# Designing a minibinder for aspartyl-tRNA amidotransferase

The target is aspartyl-tRNA amidotransferase from Spirochaetota, possibly a single domain of it.

Target sequence: MGLMEQIQKDYIDARKKQDKPLTLALSMAISELKYEKIAKMRELEDADIFAYLQKTIKQKNEVILEFEKGGRQDLIDKEKFEIGLLKKYLPEMLSEDEVRAIALEVKAATGANSPSDIGKLMKEMMPRVKGKADGGMVKDIVTKILSE

Starting binder sequence: KSLRERMRDVFEDVLGDLRRRHDGDDDDIEDAEEYFEDYYERLGARLLKQANGDNRDKVVERLRDFLEDHLDTLLQ

Here is the predicted structure of the unmutated complex.
């Protein structure tokens, strides 16, 4: 079962249990994912959904900082509830060692072997690490591998 | 009209739809309005961070669509 299907199933289950806060939070995520699908003009893969979740969690944390300035604890609590919900759908983040292993596989598969190949290697890395690793960390690892 | 004013106009329009379609007592309506306004404040803050000079119409359109979906869920 793909991640989109799991989110939709959880929404149906939440409605059956009359869990209003969960139903509303999942409904919002589903609506936003529909816009991601339209923008991409294809069905969403799990990697697309991971990217959406990471981006949305980042934005919600930024919004919490604004609500803190306004003393709006009620809104902060609701945002934190939704962040906790969205995190349940994320895989564990890739470690540096795991990213390095992927980078070595991609280096071998593409024939990349010099610092001038950074763009090529990064382009091939992204489908494998999207939503699972920090982009800066991935770039640092690729740079080190191509400089060896 | 500023983007914030346009977004508030959309919120007031959809809030009016909530009031017309809600069939509960006064306390139930007040609770639904609070959920709806809280959602608008949280969603609106995120959408404003995505806004630039080129996508303002799209931001307002997305806000309306999301608020209408939320309204439909609230009334279920």
């Amino acid at each position: 079962m793909g991640l989109m299907e799991q989110i939709q199933k959880d929404y149906i289950d939440a409605r059956k249990k009359q869990d209003k806060p969960l139903t509303l939070a999942l409904s919002m995520a589903i609506s936003e994912l529909k816009y991601e699908k339209i923008a991409k003009m294809r069905e969403l893969e799990d990697a697309d959904i991971f990217a959406y979740l990471q981006k949305t969690i980042k934005q919600k944390n930024e919004v919490i900082l604004e609500f803190e300035k306004g003393g709006r604890q009620d809104l902060i609590d609701k945002e934190k509830f939704e962040i906790g919900l969205l995190k349940k759908y994320l895989p564990e983040m890739l470690s540096e060692d795991e990213v390095r292993a992927i980078a070595l596989e991609v280096k071998a598969a593409t024939g990349a072997n010099s610092p001038s190949d950074i763009g090529k290697l990064m382009k091939e890395m992204m489908p494998r690490v999207k939503g699972k690793a920090d982009g800066g960390m991935v770039k640092d690892i690729v740079t080190k591998i191509l400089s060896e | 009209k500023s983007l914030r004013e346009r977004m508030r106009d959309v919120f007031e329009d959809v809030l009016g739809d909530l009031r017309r379609r809600h069939d509960g007592d006064d306390d139930d309506i007040e609770d639904a309005e609070e959920y709806f306004e809280d959602y608008y404040e949280r969603l609106g803050a995120r959408l404003l961070k995505q806004a630039n000079g080129d996508n303002r119409d799209k931001v307002v359109e997305r806000l309306r669509d999301f608020l209408e979906d939320h309204l439909d869920t609230l009334l279920q």

All structures and binding outcomes here are predictions, with no experimental measurements behind them.

## Along the binder's second and third helices

What Glu41Asp/Ala45Leu/Arg62Pro/Gln76Asn does to predicted binding is weaken it sharply relative to the reference, the best design so far and at present the starting one. In the reference, the binder's Glu41 forms a salt bridge with target Arg72, and its Ala45 rests against target Val63 and Phe67. The variant cannot be placed reliably. Proline may disrupt helix 3, but no single substitution can be blamed.

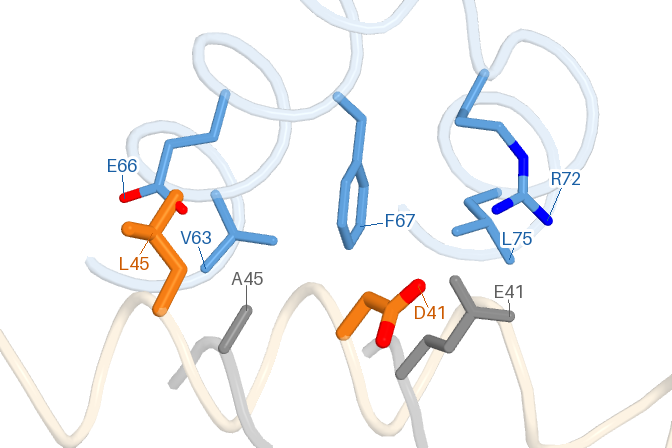
Ala45Leu and Glu41Asp, overlaid on the earlier pose, are shown with old side chains gray, new ones orange and target Val63, Glu66, Phe67, Arg72 and Leu75 blue. Only one of the repeated predictions is pictured each time, with dashes for its possible hydrogen bonds; the discussion ignores those that don't recur across predictions.

It would seem from the prediction that Leu74Asp leaves affinity far lower. The binder's Leu74 packs against target Leu24, whereas aspartate finds no lasting partner. The binder's Thr73 also loses its packing, and its Gln76 a hydrogen bond to target Arg15. Replacing a hydrophobic contact with a charge probably loosens this end of helix 3.

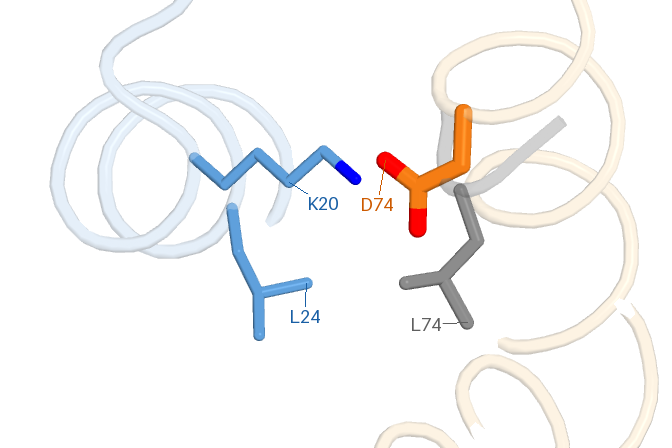
Leu74Asp is shown with target Lys20 and Leu24.

The Arg42Gly/Arg46Glu/Lys49Tyr/Arg62Lys variant's affinity is estimated to be much lower than the reference's. The binder's Arg42, Arg46 and Lys49 originally pair with target glutamates: Glu79 and Glu82, Glu32, and Glu66, respectively. Removing all three positive charges plausibly explains why no dependable pose emerges.

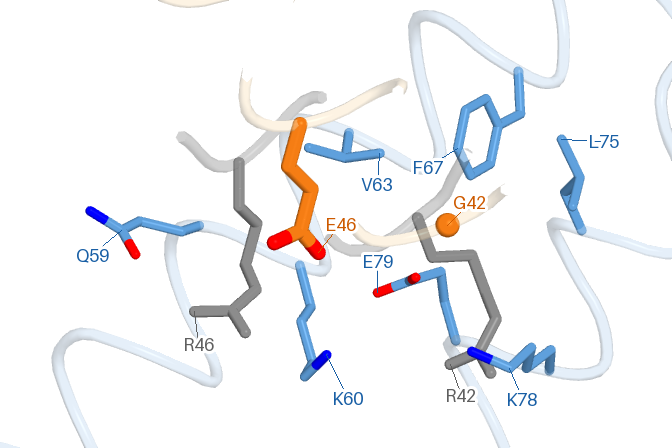
Arg42Gly and Arg46Glu are shown with target Gln59, Lys60, Val63, Phe67 and Glu79.

The Asp38Asn/Glu41Ile/Asp69Pro/Thr73Tyr variant is predicted to bind worse than the reference. Binder positions 38 and 41 give up salt bridges to target Lys78 and Arg72, and proline at 69 loses a hydrogen bond to target Ser31. Tyrosine at 73 trades its bond to target Ser27 for one to the backbone of target Lys20, but the new contacts apparently fail to compensate.

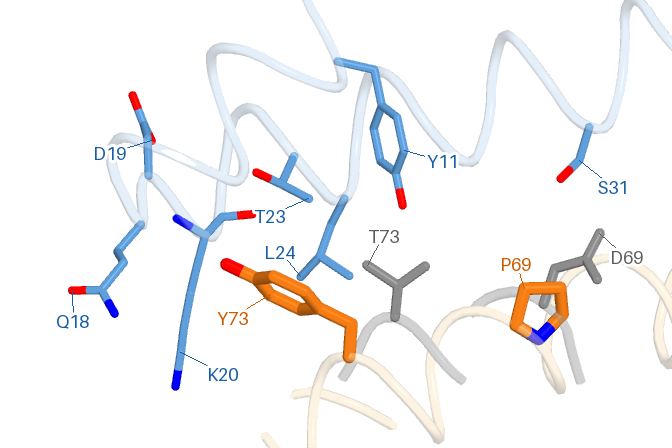
Thr73Tyr and Asp69Pro are shown with target Lys20, Thr23, Leu24 and Ser31.

The binder is changed by Arg42Glu/Ala45Arg/Asp69His/Thr73Ile, and what follows is severe impairment of modelled binding. The pose shifts: binder position 42 leaves target Phe67 and Leu75 for Leu24 and Met28, while the new Arg45 lies near the target's like-charged Lys78. Reversing the charge that faced two target glutamates may help drive this rearrangement.

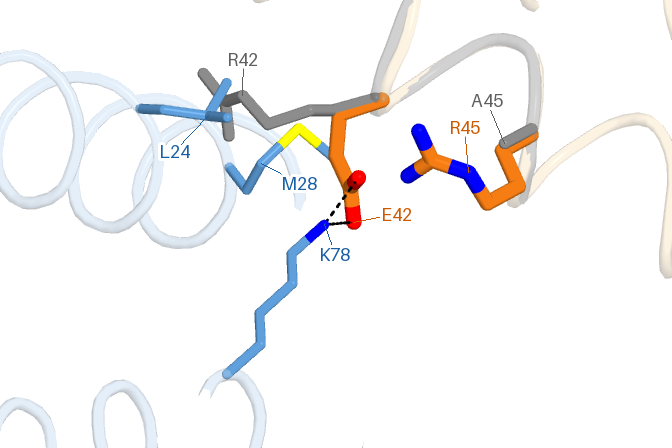
Arg42Glu and Ala45Arg are shown with target Leu24, Met28 and Lys78, the old binder overlaid on the new pose.

The predicted affinity conferred by Ala45Val/Arg46Glu/Phe66Trp/Gln76Leu trails the reference's by a wide margin. With no trustworthy pose, the cause is uncertain. Glutamate at binder position 46 could repel its former partner, target Glu32, and leucine at 76 lacks glutamine's hydrogen-bonding side chain.

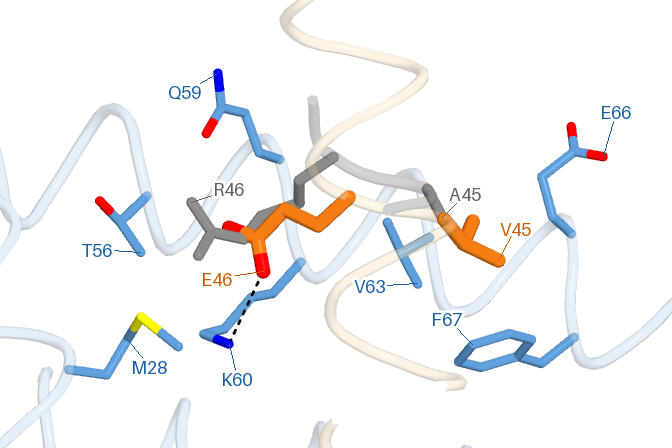
Arg46Glu and Ala45Val are shown with target Gln59, Lys60, Val63 and Phe67.

## Around the target's Lys20, Leu24 and Met28

What His70Phe does to predicted binding is strengthen it. The binder's histidine touches only target Leu24, while phenylalanine reaches Met28 as well. A larger, nonpolar ring probably covers this hydrophobic patch better. This design becomes the reference.

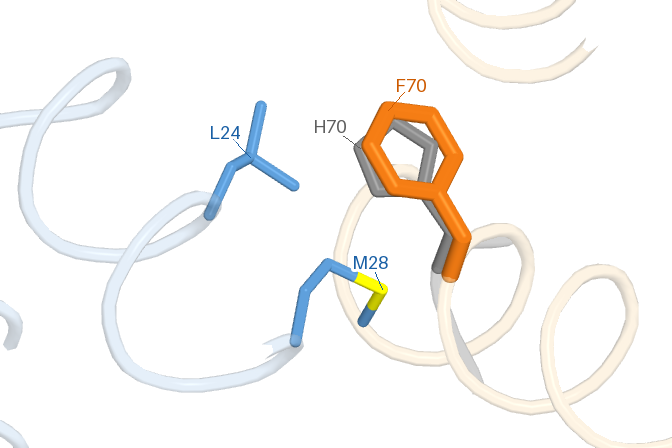
His70Phe is shown with target Leu24 and Met28.

It would seem that Asp38Asn/Tyr39Leu/Leu43Ser/Lys49Gln leaves computed affinity far lower. The substitutions remove the charges that pair with target Lys78 and Glu66, along with the ring that lies against target Met28. The binder's Leu43 only grazes the target, so serine might instead disturb the binder's fold. No reliable pose is available to test these explanations.

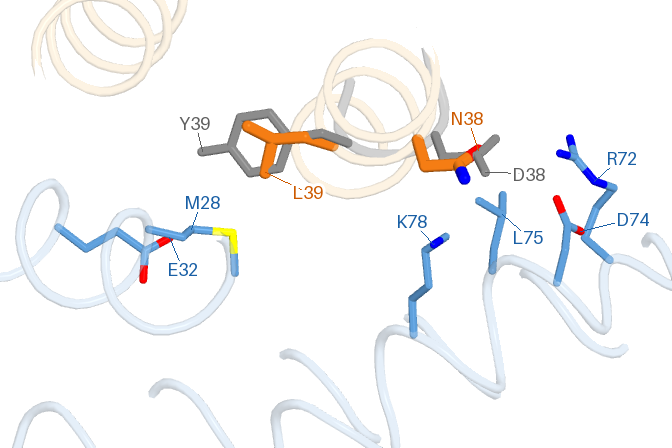
Asp38Asn and Tyr39Leu are shown with target Met28, Glu32, Asp74, Leu75 and Lys78.

The Asp31Glu variant's affinity is estimated to be close to the reference's. The binder's aspartate has no consistent contact, and the longer glutamate merely brushes target Lys20, apparently too little to matter. The substitution is not kept.

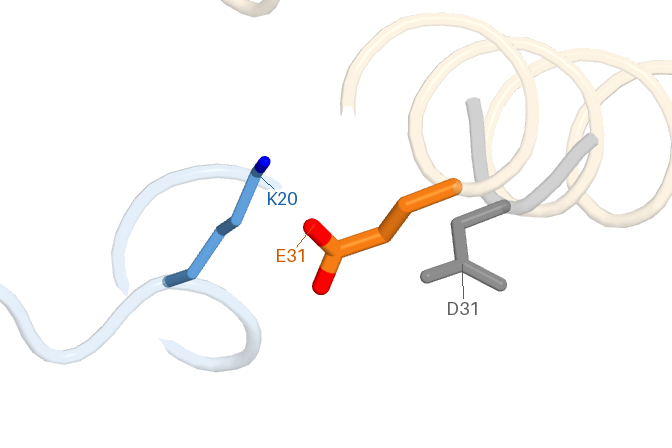
Asp31Glu is shown with target Lys20.

The Asp31Glu/Tyr35Asn/Lys49Leu/Phe66Leu variant is predicted to bind better than the reference. The binder's Glu31 now forms a salt bridge with target Lys20. Its Leu49 gives up lysine's bridge to target Glu66 and lies against target Gln59 and Glu62. Its smaller Asn35 and Leu66 keep their predecessors' partners: target Leu24 for the first, and target Ser31, Glu32 and Tyr35 for the second.

Since Asp31Glu alone makes no clear difference, the gain appears to need at least one of the other substitutions. All four are carried into the new reference.

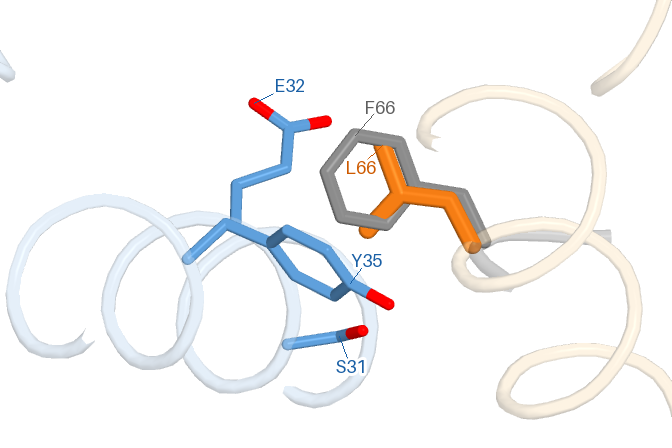
Phe66Leu is shown with target Ser31, Glu32 and Tyr35.

## Facing the target's Val63 and Tyr35

The binder is changed by Ala45Thr, with no net effect on predicted binding. Threonine keeps alanine's contacts with target Val63 and Phe67 and adds Glu66, while the binder's neighbouring Leu49 shifts partners. The site seems to tolerate a slightly larger residue without rewarding it, and alanine stays.

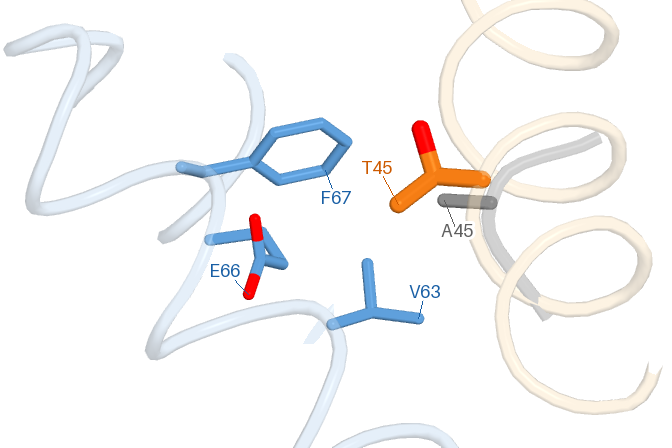
Ala45Thr is shown with target Val63, Glu66 and Phe67.

The modelled affinity conferred by Arg62Lys roughly equals the reference's. Both side chains lie against target Tyr35, suggesting that either long, basic residue can serve. Arginine stays.

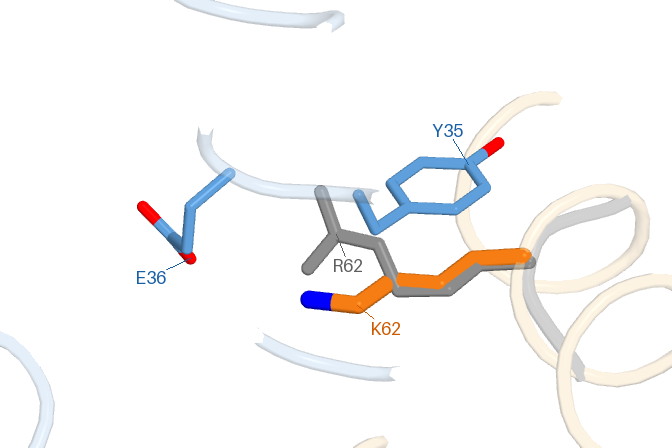
Arg62Lys is shown with target Tyr35 and Glu36.

What Glu31Tyr/Glu41Asp/Ala45Tyr/Phe70Val does to predicted binding is weaken it. The salt bridges to target Lys20 and Arg72 disappear, the latter presumably because aspartate is too short. The binder's Tyr45 loses target Phe67, and its Val70 touches target Met28 but not Leu24. Any of these losses could contribute.

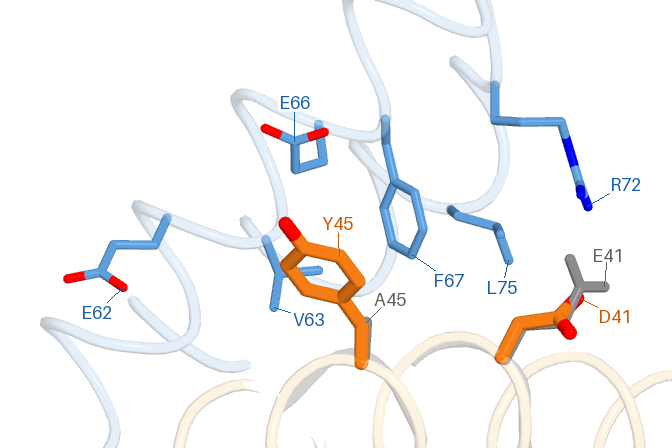
Ala45Tyr and Glu41Asp are shown with target Val63, Glu66, Phe67, Arg72 and Leu75.

## The binder's Arg46 and its neighbours

It would seem that Glu41Leu/Arg46Gln/Leu49Asn/Thr73Tyr leaves predicted affinity lower. The binder's Leu41 and Gln46 cannot maintain the salt bridges to target Arg72 and Glu32, and its Asn49 makes only glancing contact. Its Tyr73 spreads over more of the target but drops the hydrogen bond to target Ser27, while binder Leu74 leaves target Leu24. Broader contact at one site apparently does not repay these losses.

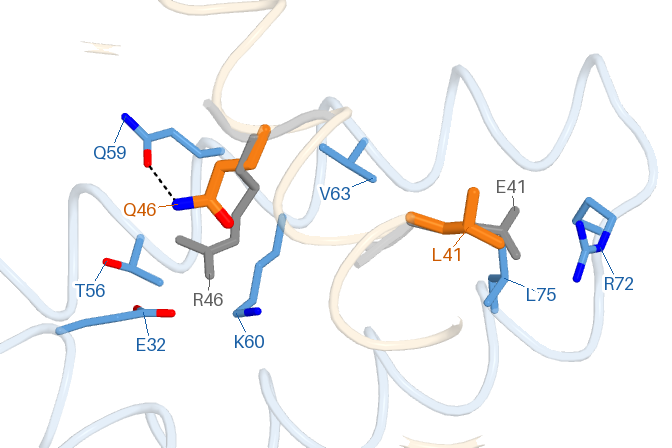
Arg46Gln and Glu41Leu are shown with target Glu32, Gln59, Arg72 and Leu75.

The Asp38Glu/Tyr39Glu/Arg42Ile/Arg46Leu variant's affinity is estimated to be lower than the reference's. The binder's Ile42 and Leu46 pack against the same residues as the arginines, but without salt bridges. Its Glu39 leaves target Met28 and takes over the pairing with target Lys78 from position 38, close to the like-charged target Glu82. The pattern suggests that packing alone cannot replace the arginines, although the other substitutions may share responsibility.

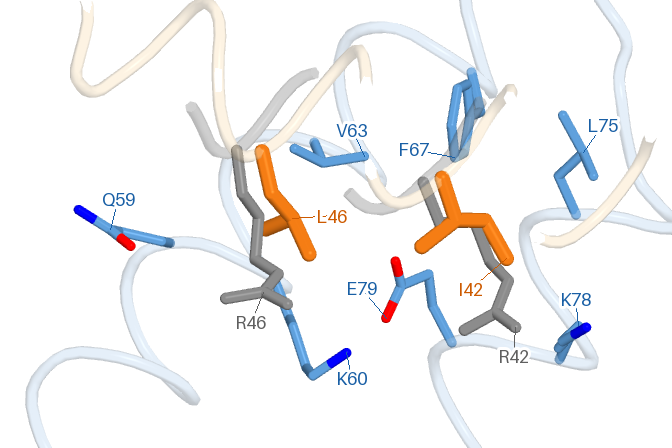
Arg42Ile and Arg46Leu are shown with target Gln59, Val63, Phe67, Leu75 and Glu79.

The Arg46Tyr variant is predicted to bind worse than the reference. Tyrosine gains a hydrogen bond to target Thr56 and touches target Met28, but loses the bridge to target Glu32 and the packing on target Lys60 and Val63. Contacts elsewhere also rearrange. This single substitution supports the inference that arginine's combination of charge and reach suits the site.

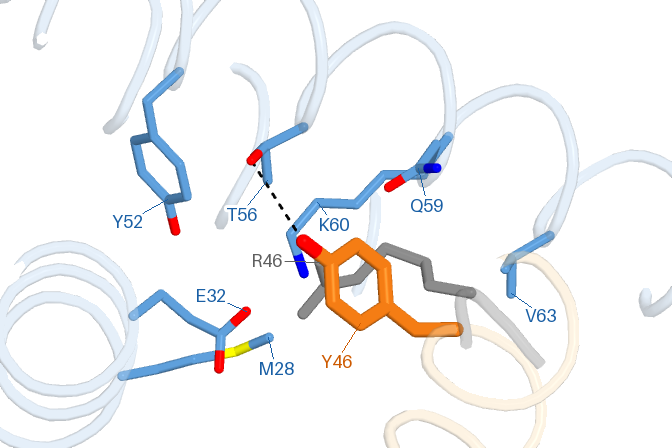
Arg46Tyr is shown with target Met28, Glu32, Thr56, Gln59 and Val63.

## What the target asks of a binder

The best design overall carries Asp31Glu/Tyr35Asn/Lys49Leu/Phe66Leu/His70Phe. It is predicted to bind better than the starting design, with a confidently modelled interface.

Final binder sequence: KSLRERMRDVFEDVLGDLRRRHDGDDDDIEEAEENFEDYYERLGARLLLQANGDNRDKVVERLRDLLEDFLDTLLQ

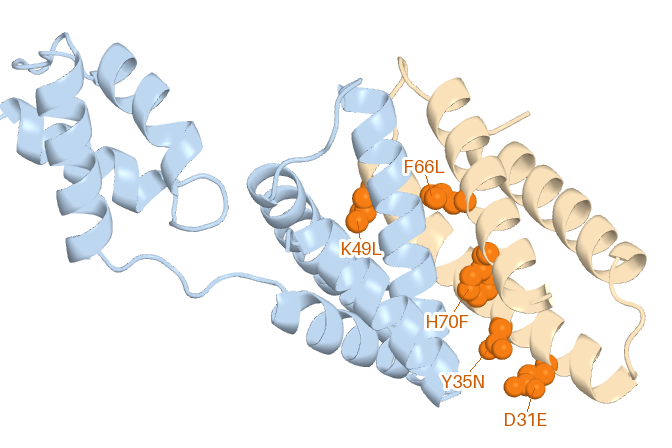
The final complex shows the target in pale blue, the binder in pale orange and the substituted side chains as orange spheres.

The predictions favor hydrophobic cover for target Leu24 and Met28, supplied by the binder's Phe70 and Leu74, and arginine at binder position 46, facing target Glu32. These three positions have the clearest evidence, from single substitutions.

Less directly, they favor binder Arg42 opposite target Glu79 and Glu82, and acidic residues at binder positions 38 and 41 opposite target Lys78 and Arg72. Small polar residues at 69 and 73 preserve hydrogen bonds to target Ser31 and Ser27. Position 45 accepts alanine or threonine, and 62 arginine or lysine. The binder's Glu31, Asn35, Leu49 and Leu66 are supported only as a set.

The predictions argue against aspartate at binder position 74 and against stripping or reversing the charges at 42 and 46. Proline in helix 3 and bulky residues at 45 or 73 also warrant caution, though they appear only in combination with other substitutions.